# A nanobody against a bacterial transcriptional activator domain-containing protein

The target, a bacterial transcriptional activator domain-containing protein: MERFIHKKADPNEIPIIFVRDMNGNIQKKVSVNEWNNQYSPASLDLLEIKLYRQALTYYSEQNYEKAIDLLKFLIQQTGYTHFEYIERLATIYRKIEEPTKEYQLLASVLASAELIGIPTGLIRKMERRINQLKTSF

The starting nanobody (both chains are numbered sequentially): QVQLQESGGGLVQPGGSLRLSCAASGSIASMYLLGWYRQPPGKQREWVATISSVGSPDYADSVKGRFAISRDNAKNTVYLQMNDLKPEDTAVYYCNAWSPKVDSWGQGTQVTVSS

Predicted complex (target, then binder):
Amino acid sequence: MERFIHKKADPNEIPIIFVRDMNGNIQKKVSVNEWNNQYSPASLDLLEIKLYRQALTYYSEQNYEKAIDLLKFLIQQTGYTHFEYIERLATIYRKIEEPTKEYQLLASVLASAELIGIPTGLIRKMERRINQLKTSF
Amino acid sequence: QVQLQESGGGLVQPGGSLRLSCAASGSIASMYLLGWYRQPPGKQREWVATISSVGSPDYADSVKGRFAISRDNAKNTVYLQMNDLKPEDTAVYYCNAWSPKVDSWGQGTQVTVSS
Repeated sequence: MERFIHKKADPNEIPIIFVRDMNGNIQKKVSVNEWNNQYSPASLDLLEIKLYRQALTYYSEQNYEKAIDLLKFLIQQTGYTHFEYIERLATIYRKIEEPTKEYQLLASVLASAELIGIPTGLIRKMERRINQLKTSF
Repeated sequence: QVQLQESGGGLVQPGGSLRLSCAASGSIASMYLLGWYRQPPGKQREWVATISSVGSPDYADSVKGRFAISRDNAKNTVYLQMNDLKPEDTAVYYCNAWSPKVDSWGQGTQVTVSS
């Protein structure tokens, strides 16, 4: 079972993934790009789940910088199709009092809304938040 | 950029009514949100009402049940019907047209509710 550690080694290779054997021993370190090149699409889905769980761990530890980094990566990899990543990132920006960043995120998602078929209820939720954020500048 | 011009403000007694209009210089059909904001004297601007591209209105709690927002796409105009006006409704009212790429504001119209 792999464990995710955020290391600064090469900007194109962060985060770092530990590949483990069945006993939990680390066999090798791979970048996300190397993982994507060497492993099946099913392994890619598992990677996304593990990274999201790690982002939630960072969030619970109040390590918002690392949580943000992982959520931005996940959104980049999946587009705006995984609304839980968007909602979590928006929540973090709200908690750390970054209303401009929350606004920019939601506006970018709404710009793509028709193309990716975002459910109407989520669109209305984001629109309501945009209305509130416009009074914070 | 869409240009917006508000009208309909003025002086009114408590309990009275006013209808604000916002005329747009271009099509409002593509705007995600059309709305009204207000800035009371000495306070920050606050959201009042918004109507979505599909015609769904939404209101701040302080005006719900008293104010009604509507749109007339043929006239490129947004309206705010204000009923049962109270002194705390005194503000400059601004019209806003918003999409991810456009955030246009009018010059504002003064509404004063005073005996």

Every structure and binding outcome here comes from computation, not measurement.

## W98 and the other loop contacts

Carrying S56K and W98I, the binder is predicted to bind far worse than the starting design, our first reference. In that reference, binder W98 in CDR3 hydrogen-bonds to target Y103 and lies against Y103, A107, L110, I130 and K134, while S56 in CDR2 only grazes target R124. The mutant has no reliable pose. Isoleucine lacks the broad ring and its hydrogen-bond donor, and lysine may repel R124, so either swap could be responsible.

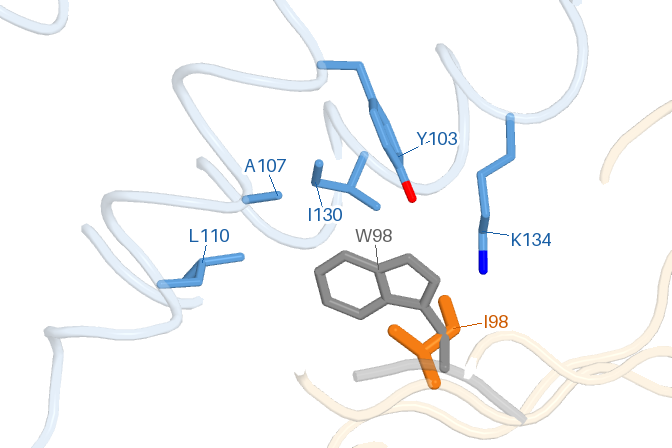
W98I overlaid on the earlier pose near target Y103, L110 and K134, with the old side chain gray, the new one orange and target residues blue. In every panel, a dashed line is a polar contact in that particular model; the text goes by what most predictions agree on, which may be fewer bonds.

Upon T50L and W98A, the complex is predicted to form far less readily. Binder T50 in CDR2 hydrogen-bonds to target N131, which a leucine side chain cannot do, and alanine removes nearly all of W98's packing surface. Both losses are plausible causes, but the mutant cannot be placed with confidence.

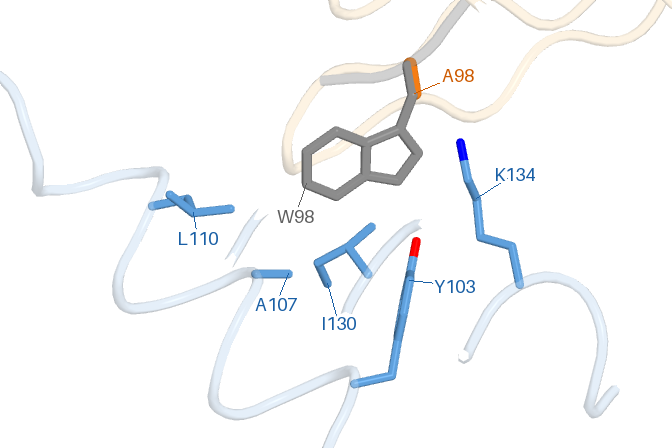
W98A overlaid on the earlier pose, near target Y103, L110 and I130.

The computed outcome of Y32I and L33Y is a strongly destabilized complex. These CDR1 neighbours rest on target L110 and E127 respectively. One shrinks while the other grows, which may spoil their fit, although no dependable pose shows how.

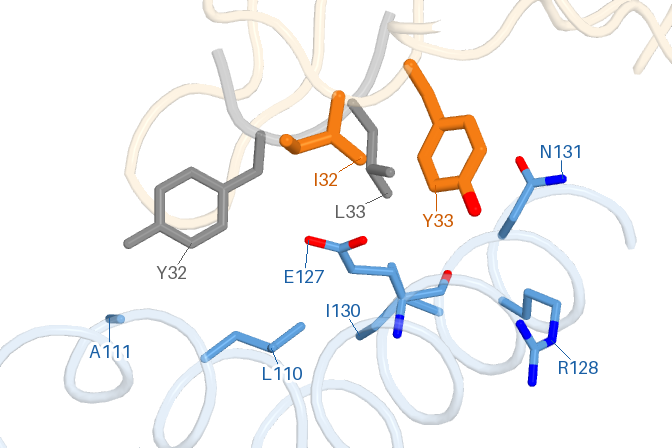
Y32I and L33Y near target L110, E127 and I130.

With T50H and W98I, predicted binding is severely impaired, and the pose is uncertain. Histidine can hydrogen-bond but may be too bulky for threonine's place against target N131. The binder also loses the W98 ring again, so the two effects cannot be separated.

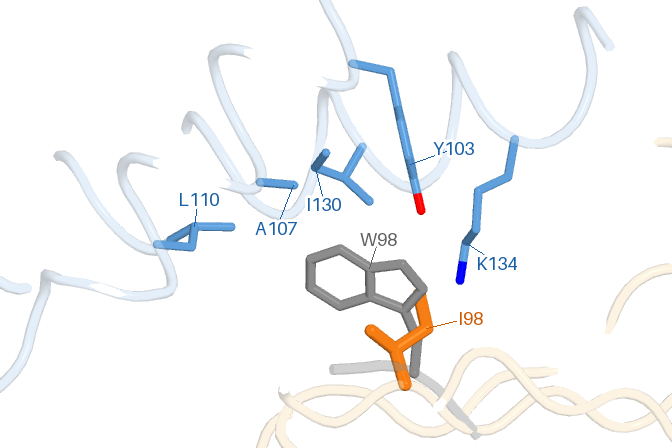
W98I overlaid on the earlier pose, near target A107, I130 and K134.

Upon L33R and D58T, the modelled complex forms much less readily, with no settled arrangement. Arginine might in principle pair with target E127, where binder L33 packs. Any such benefit is not enough in a mutant that also gives up the salt bridge from CDR2's D58 to target R128.

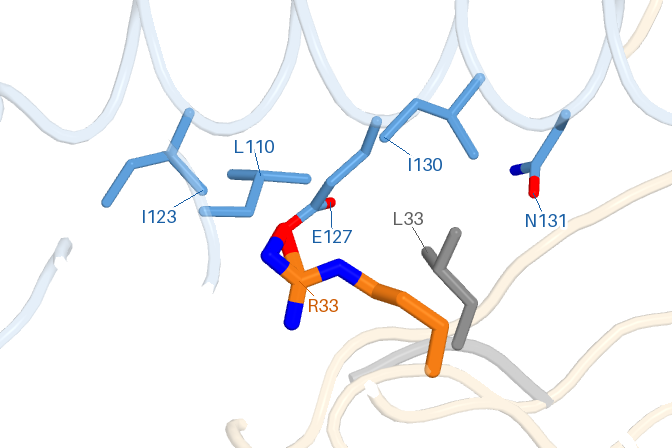
L33R near target L110, E127 and N131.

Together, L33P and S52D are predicted to destabilize the complex greatly. Proline restricts the backbone and removes the binder's leucine from target E127. Binder S52 in CDR2 just brushes that glutamate, so aspartate could add repulsion. Without a trustworthy pose, both explanations remain inferences.

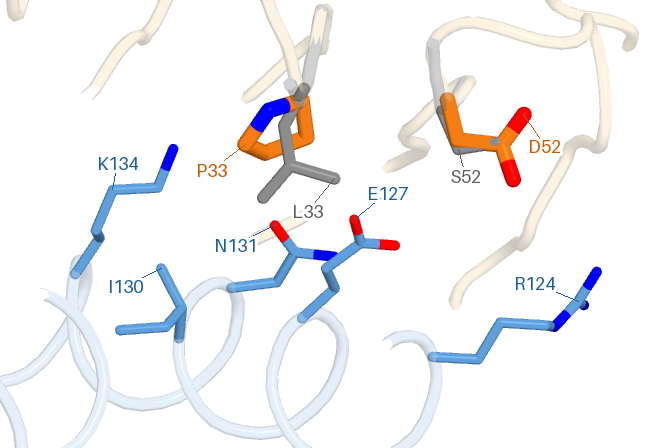
L33P and S52D overlaid on the earlier pose, near target R124 and E127.

## Around target K134 and R128

Carrying S56T and D103L, the binder is improved in predicted binding and becomes the reference. Binder T56 grazes target R124 much as serine did. In CDR3, binder D103 had only glancing contact with target Y103 and K134, whereas L103 packs against K134, whose long hydrocarbon stem can suit a leucine. Binder Y32 also gains a hydrogen bond and packing with target E127, so the benefit may be partly indirect.

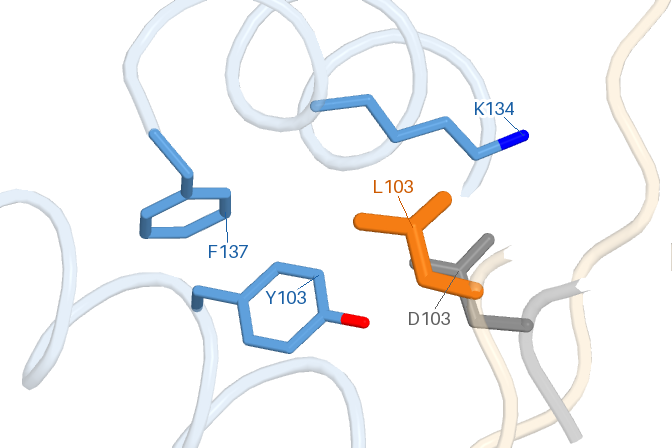
D103L near target Y103, K134 and F137.

Upon D58S and Y59F, the complex is expected to form far less readily than with this new reference, and no reliable pose emerges. Both CDR2 residues engage target R128, D58 through its charge and Y59 through a backbone hydrogen bond. Phenylalanine could keep a backbone bond, which makes the lost charge the likelier cause.

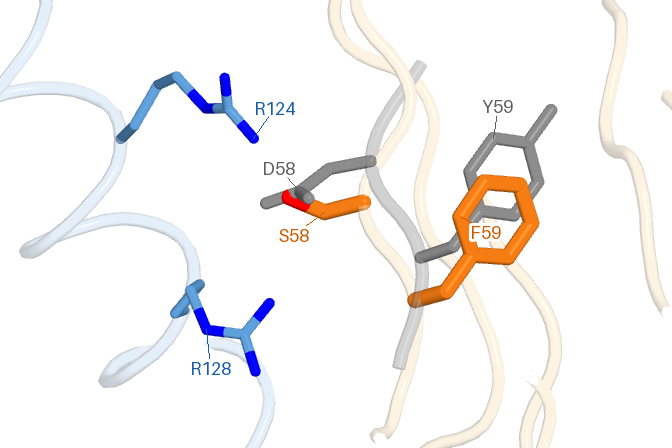
D58S and Y59F near target R124 and R128.

The predicted outcome of Y32A and L103F is a large loss of stability. Alanine is too short to reproduce binder Y32's contacts with target L110 and E127, and phenylalanine may crowd target K134 where leucine fitted. The mutant's placement is too uncertain to check either idea.

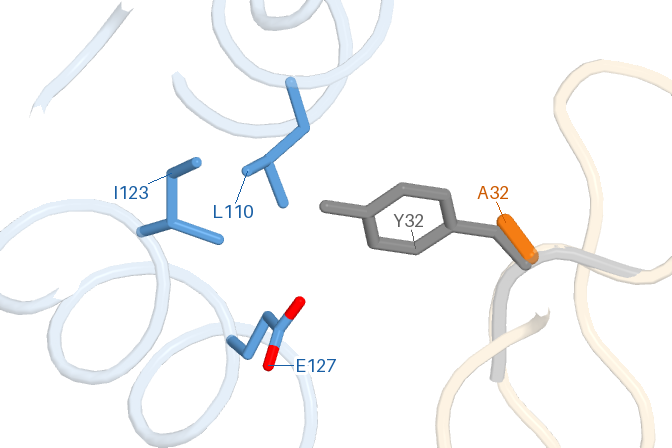
Y32A overlaid on the earlier pose, near target L110, I123 and E127.

Bearing S52T and D58N, the binder is much poorer in computed binding and lacks a convincing pose. Binder S52 has no steady target contact in the reference. Asparagine keeps roughly the shape of D58 without its charge, which suggests that shape alone does not satisfy target R128, though S52T may contribute.

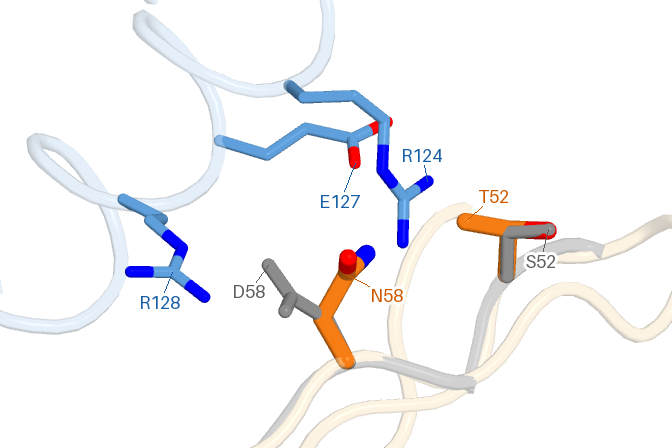
S52T and D58N overlaid on the earlier pose, near target R124, E127 and R128.

## CDR3 and its partner loops

Upon T50Y and W98F, the complex is predicted to form much less readily, and its geometry is unresolved. Phenylalanine keeps an aromatic ring at binder position 98, but it is smaller and cannot donate the hydrogen bond to target Y103. Tyrosine meanwhile puts a large ring where T50 bonds to target N131, so this is not a clean test of phenylalanine.

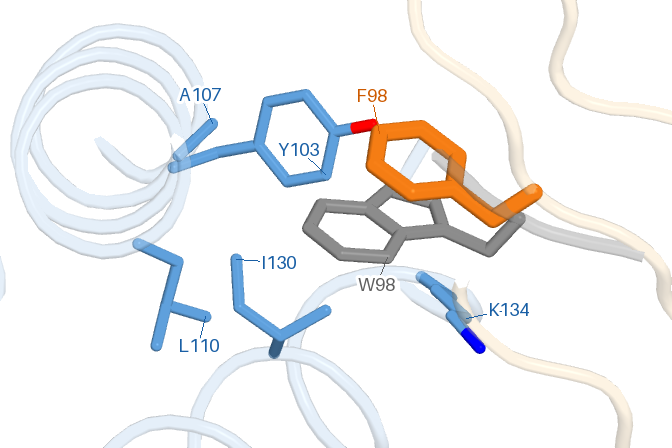
W98F overlaid on the earlier pose, near target Y103, A107 and L110.

The pair P57W and N96T strongly destabilizes the modelled complex, leaving no credible pose. Binder N96 in CDR3 hydrogen-bonds to and lies against target K134, which the shorter threonine may not reach. Binder P57 makes no lasting target contact, but replacing it with tryptophan could reshape CDR2 right beside D58.

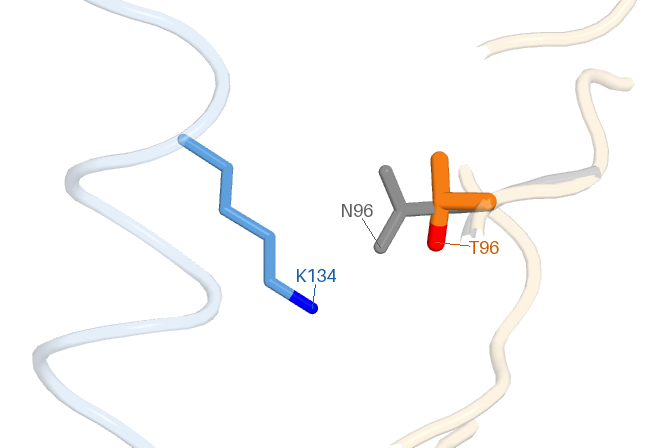
N96T overlaid on the earlier pose, near target K134.

Carrying Y32F and P100R, the binder is heavily impaired in predicted binding and cannot be positioned reliably. Phenylalanine lacks the hydroxyl that lets binder Y32 bond to target E127. In CDR3, P100 sits against target A107 and A111, a small nonpolar patch that probably suits a compact ring better than a long, charged arginine.

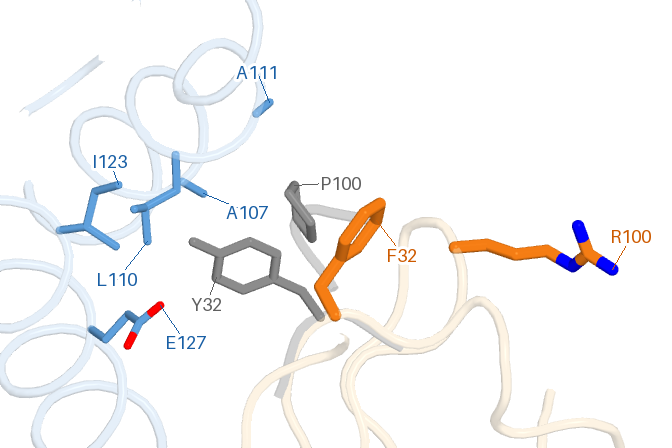
Y32F and P100R overlaid on the earlier pose, near target A107, A111 and E127.

## CDR1 and the flanking positions

Upon L33W and S52N, the computed complex forms far less readily, with no dependable structure. Tryptophan is much larger than the binder leucine that rests on target E127, so crowding is a reasonable guess. Binder S52 makes no steady contact, leaving little to say about asparagine's role.

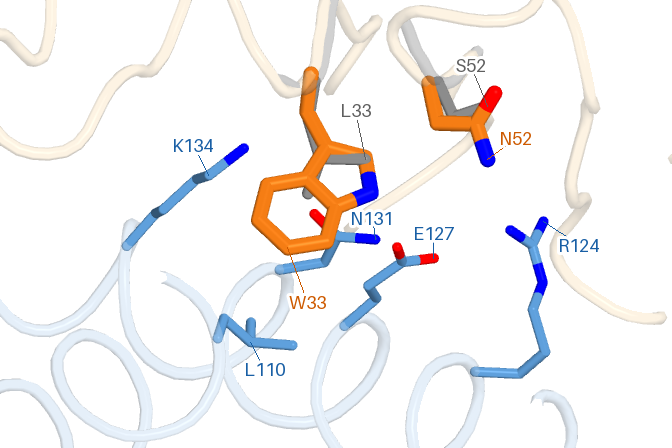
L33W and S52N overlaid on the earlier pose, near target R124, E127 and N131.

The predicted outcome of M31F and Y32R is a more stable complex, and this mutant becomes the reference. Binder R32 keeps tyrosine's packing on target L110 and E127, forms salt bridges with E114 and E127, and hydrogen-bonds to the L110 backbone. Its long stem and charged tip seem well matched to a hydrophobic spot flanked by acids. Elsewhere, binder T50 gains packing on target N131, while framework Y37 loses hydrogen bonds to N131 and K134. Neither methionine nor phenylalanine at binder position 31 touches the target steadily, so arginine is the likelier contributor, although it is not tested alone.

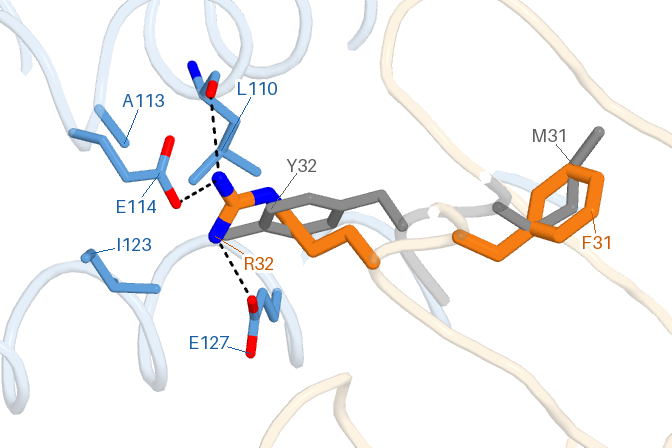
M31F and Y32R near target L110, E114 and E127.

With R32K and D58N, the binder's predicted binding falls far below the new reference, and the pose becomes unreliable. Lysine keeps the charge but may not span target E114, E127 and the L110 backbone as arginine's broad tip does. D58N also removes the salt bridge to target R128, so lysine cannot be judged separately.

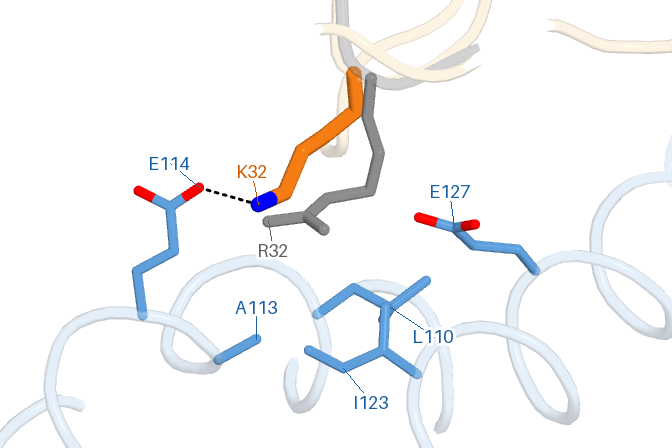
R32K near target L110, E114 and E127.

Upon S99R and L103D, the complex is predicted to form more readily, and both swaps pass into the reference. Binder position 99 in CDR3 has no steady target contact before or after, and the restored D103 only skims target K134, where leucine packed. Binder Y37 regains its hydrogen bond to K134, while R32 comes close to the like-charged target R124. These contacts do not clearly explain the gain, but they show that the leucine packing is dispensable in this setting.

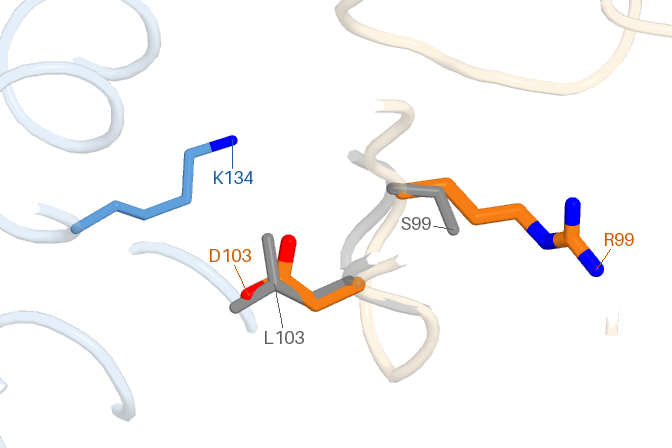
S99R and L103D, with target K134.

The computed outcome of L33D and S52T is a greatly destabilized complex. Binder L33 packs against target E127 and I130, whereas D33 loses I130 and holds its negative charge close to E127. Binder T52 brushes target R124 and E127 just as serine did, which points to the aspartate as the likelier cause. Binder Y37 trades a hydrogen bond to the backbone of target N131 for one to its side chain, and R32 moves away from target R124, but the reference stays ahead.

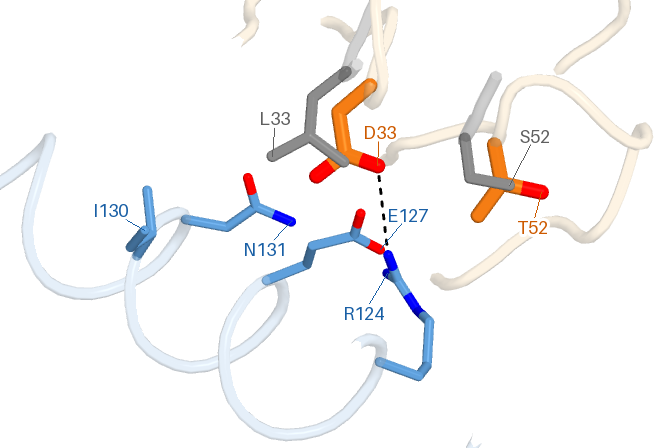
L33D and S52T near target R124, E127 and I130.

## The interface as a whole

The best design carries M31F, Y32R, S56T and S99R: QVQLQESGGGLVQPGGSLRLSCAASGSIASFRLLGWYRQPPGKQREWVATISSVGTPDYADSVKGRFAISRDNAKNTVYLQMNDLKPEDTAVYYCNAWRPKVDSWGQGTQVTVSS

Its predicted binding is far better than that of the starting design, and its modelled interface is moderately confident.

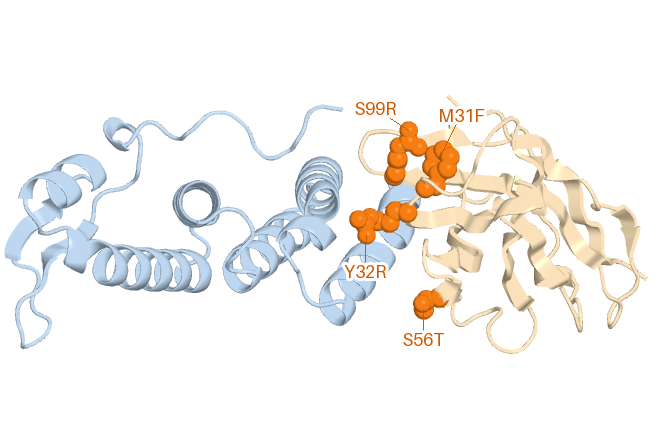
The final complex, with the target pale blue, the binder pale orange and side chains that differ from the start as orange spheres.

Against this helical surface, the predictions favor a large aromatic hydrogen-bond donor at binder position 98, where tryptophan covers target A107, L110, I130 and K134 and bonds to Y103. They favor arginine at binder position 32, between target E114 and E127, and an acid at 58, facing target R128. Leucine at binder position 33 and proline at 100 supply modestly sized nonpolar packing. The binder's small polar T50 and N96 bond to target N131 and K134, supported by framework Y37 and W47.

The predictions argue against shrinking binder W98, neutralizing D58, enlarging T50, or putting aromatic, charged or proline residues at position 33. Because every mutant pairs two swaps, these preferences are inferences, best supported where several different mutants agree.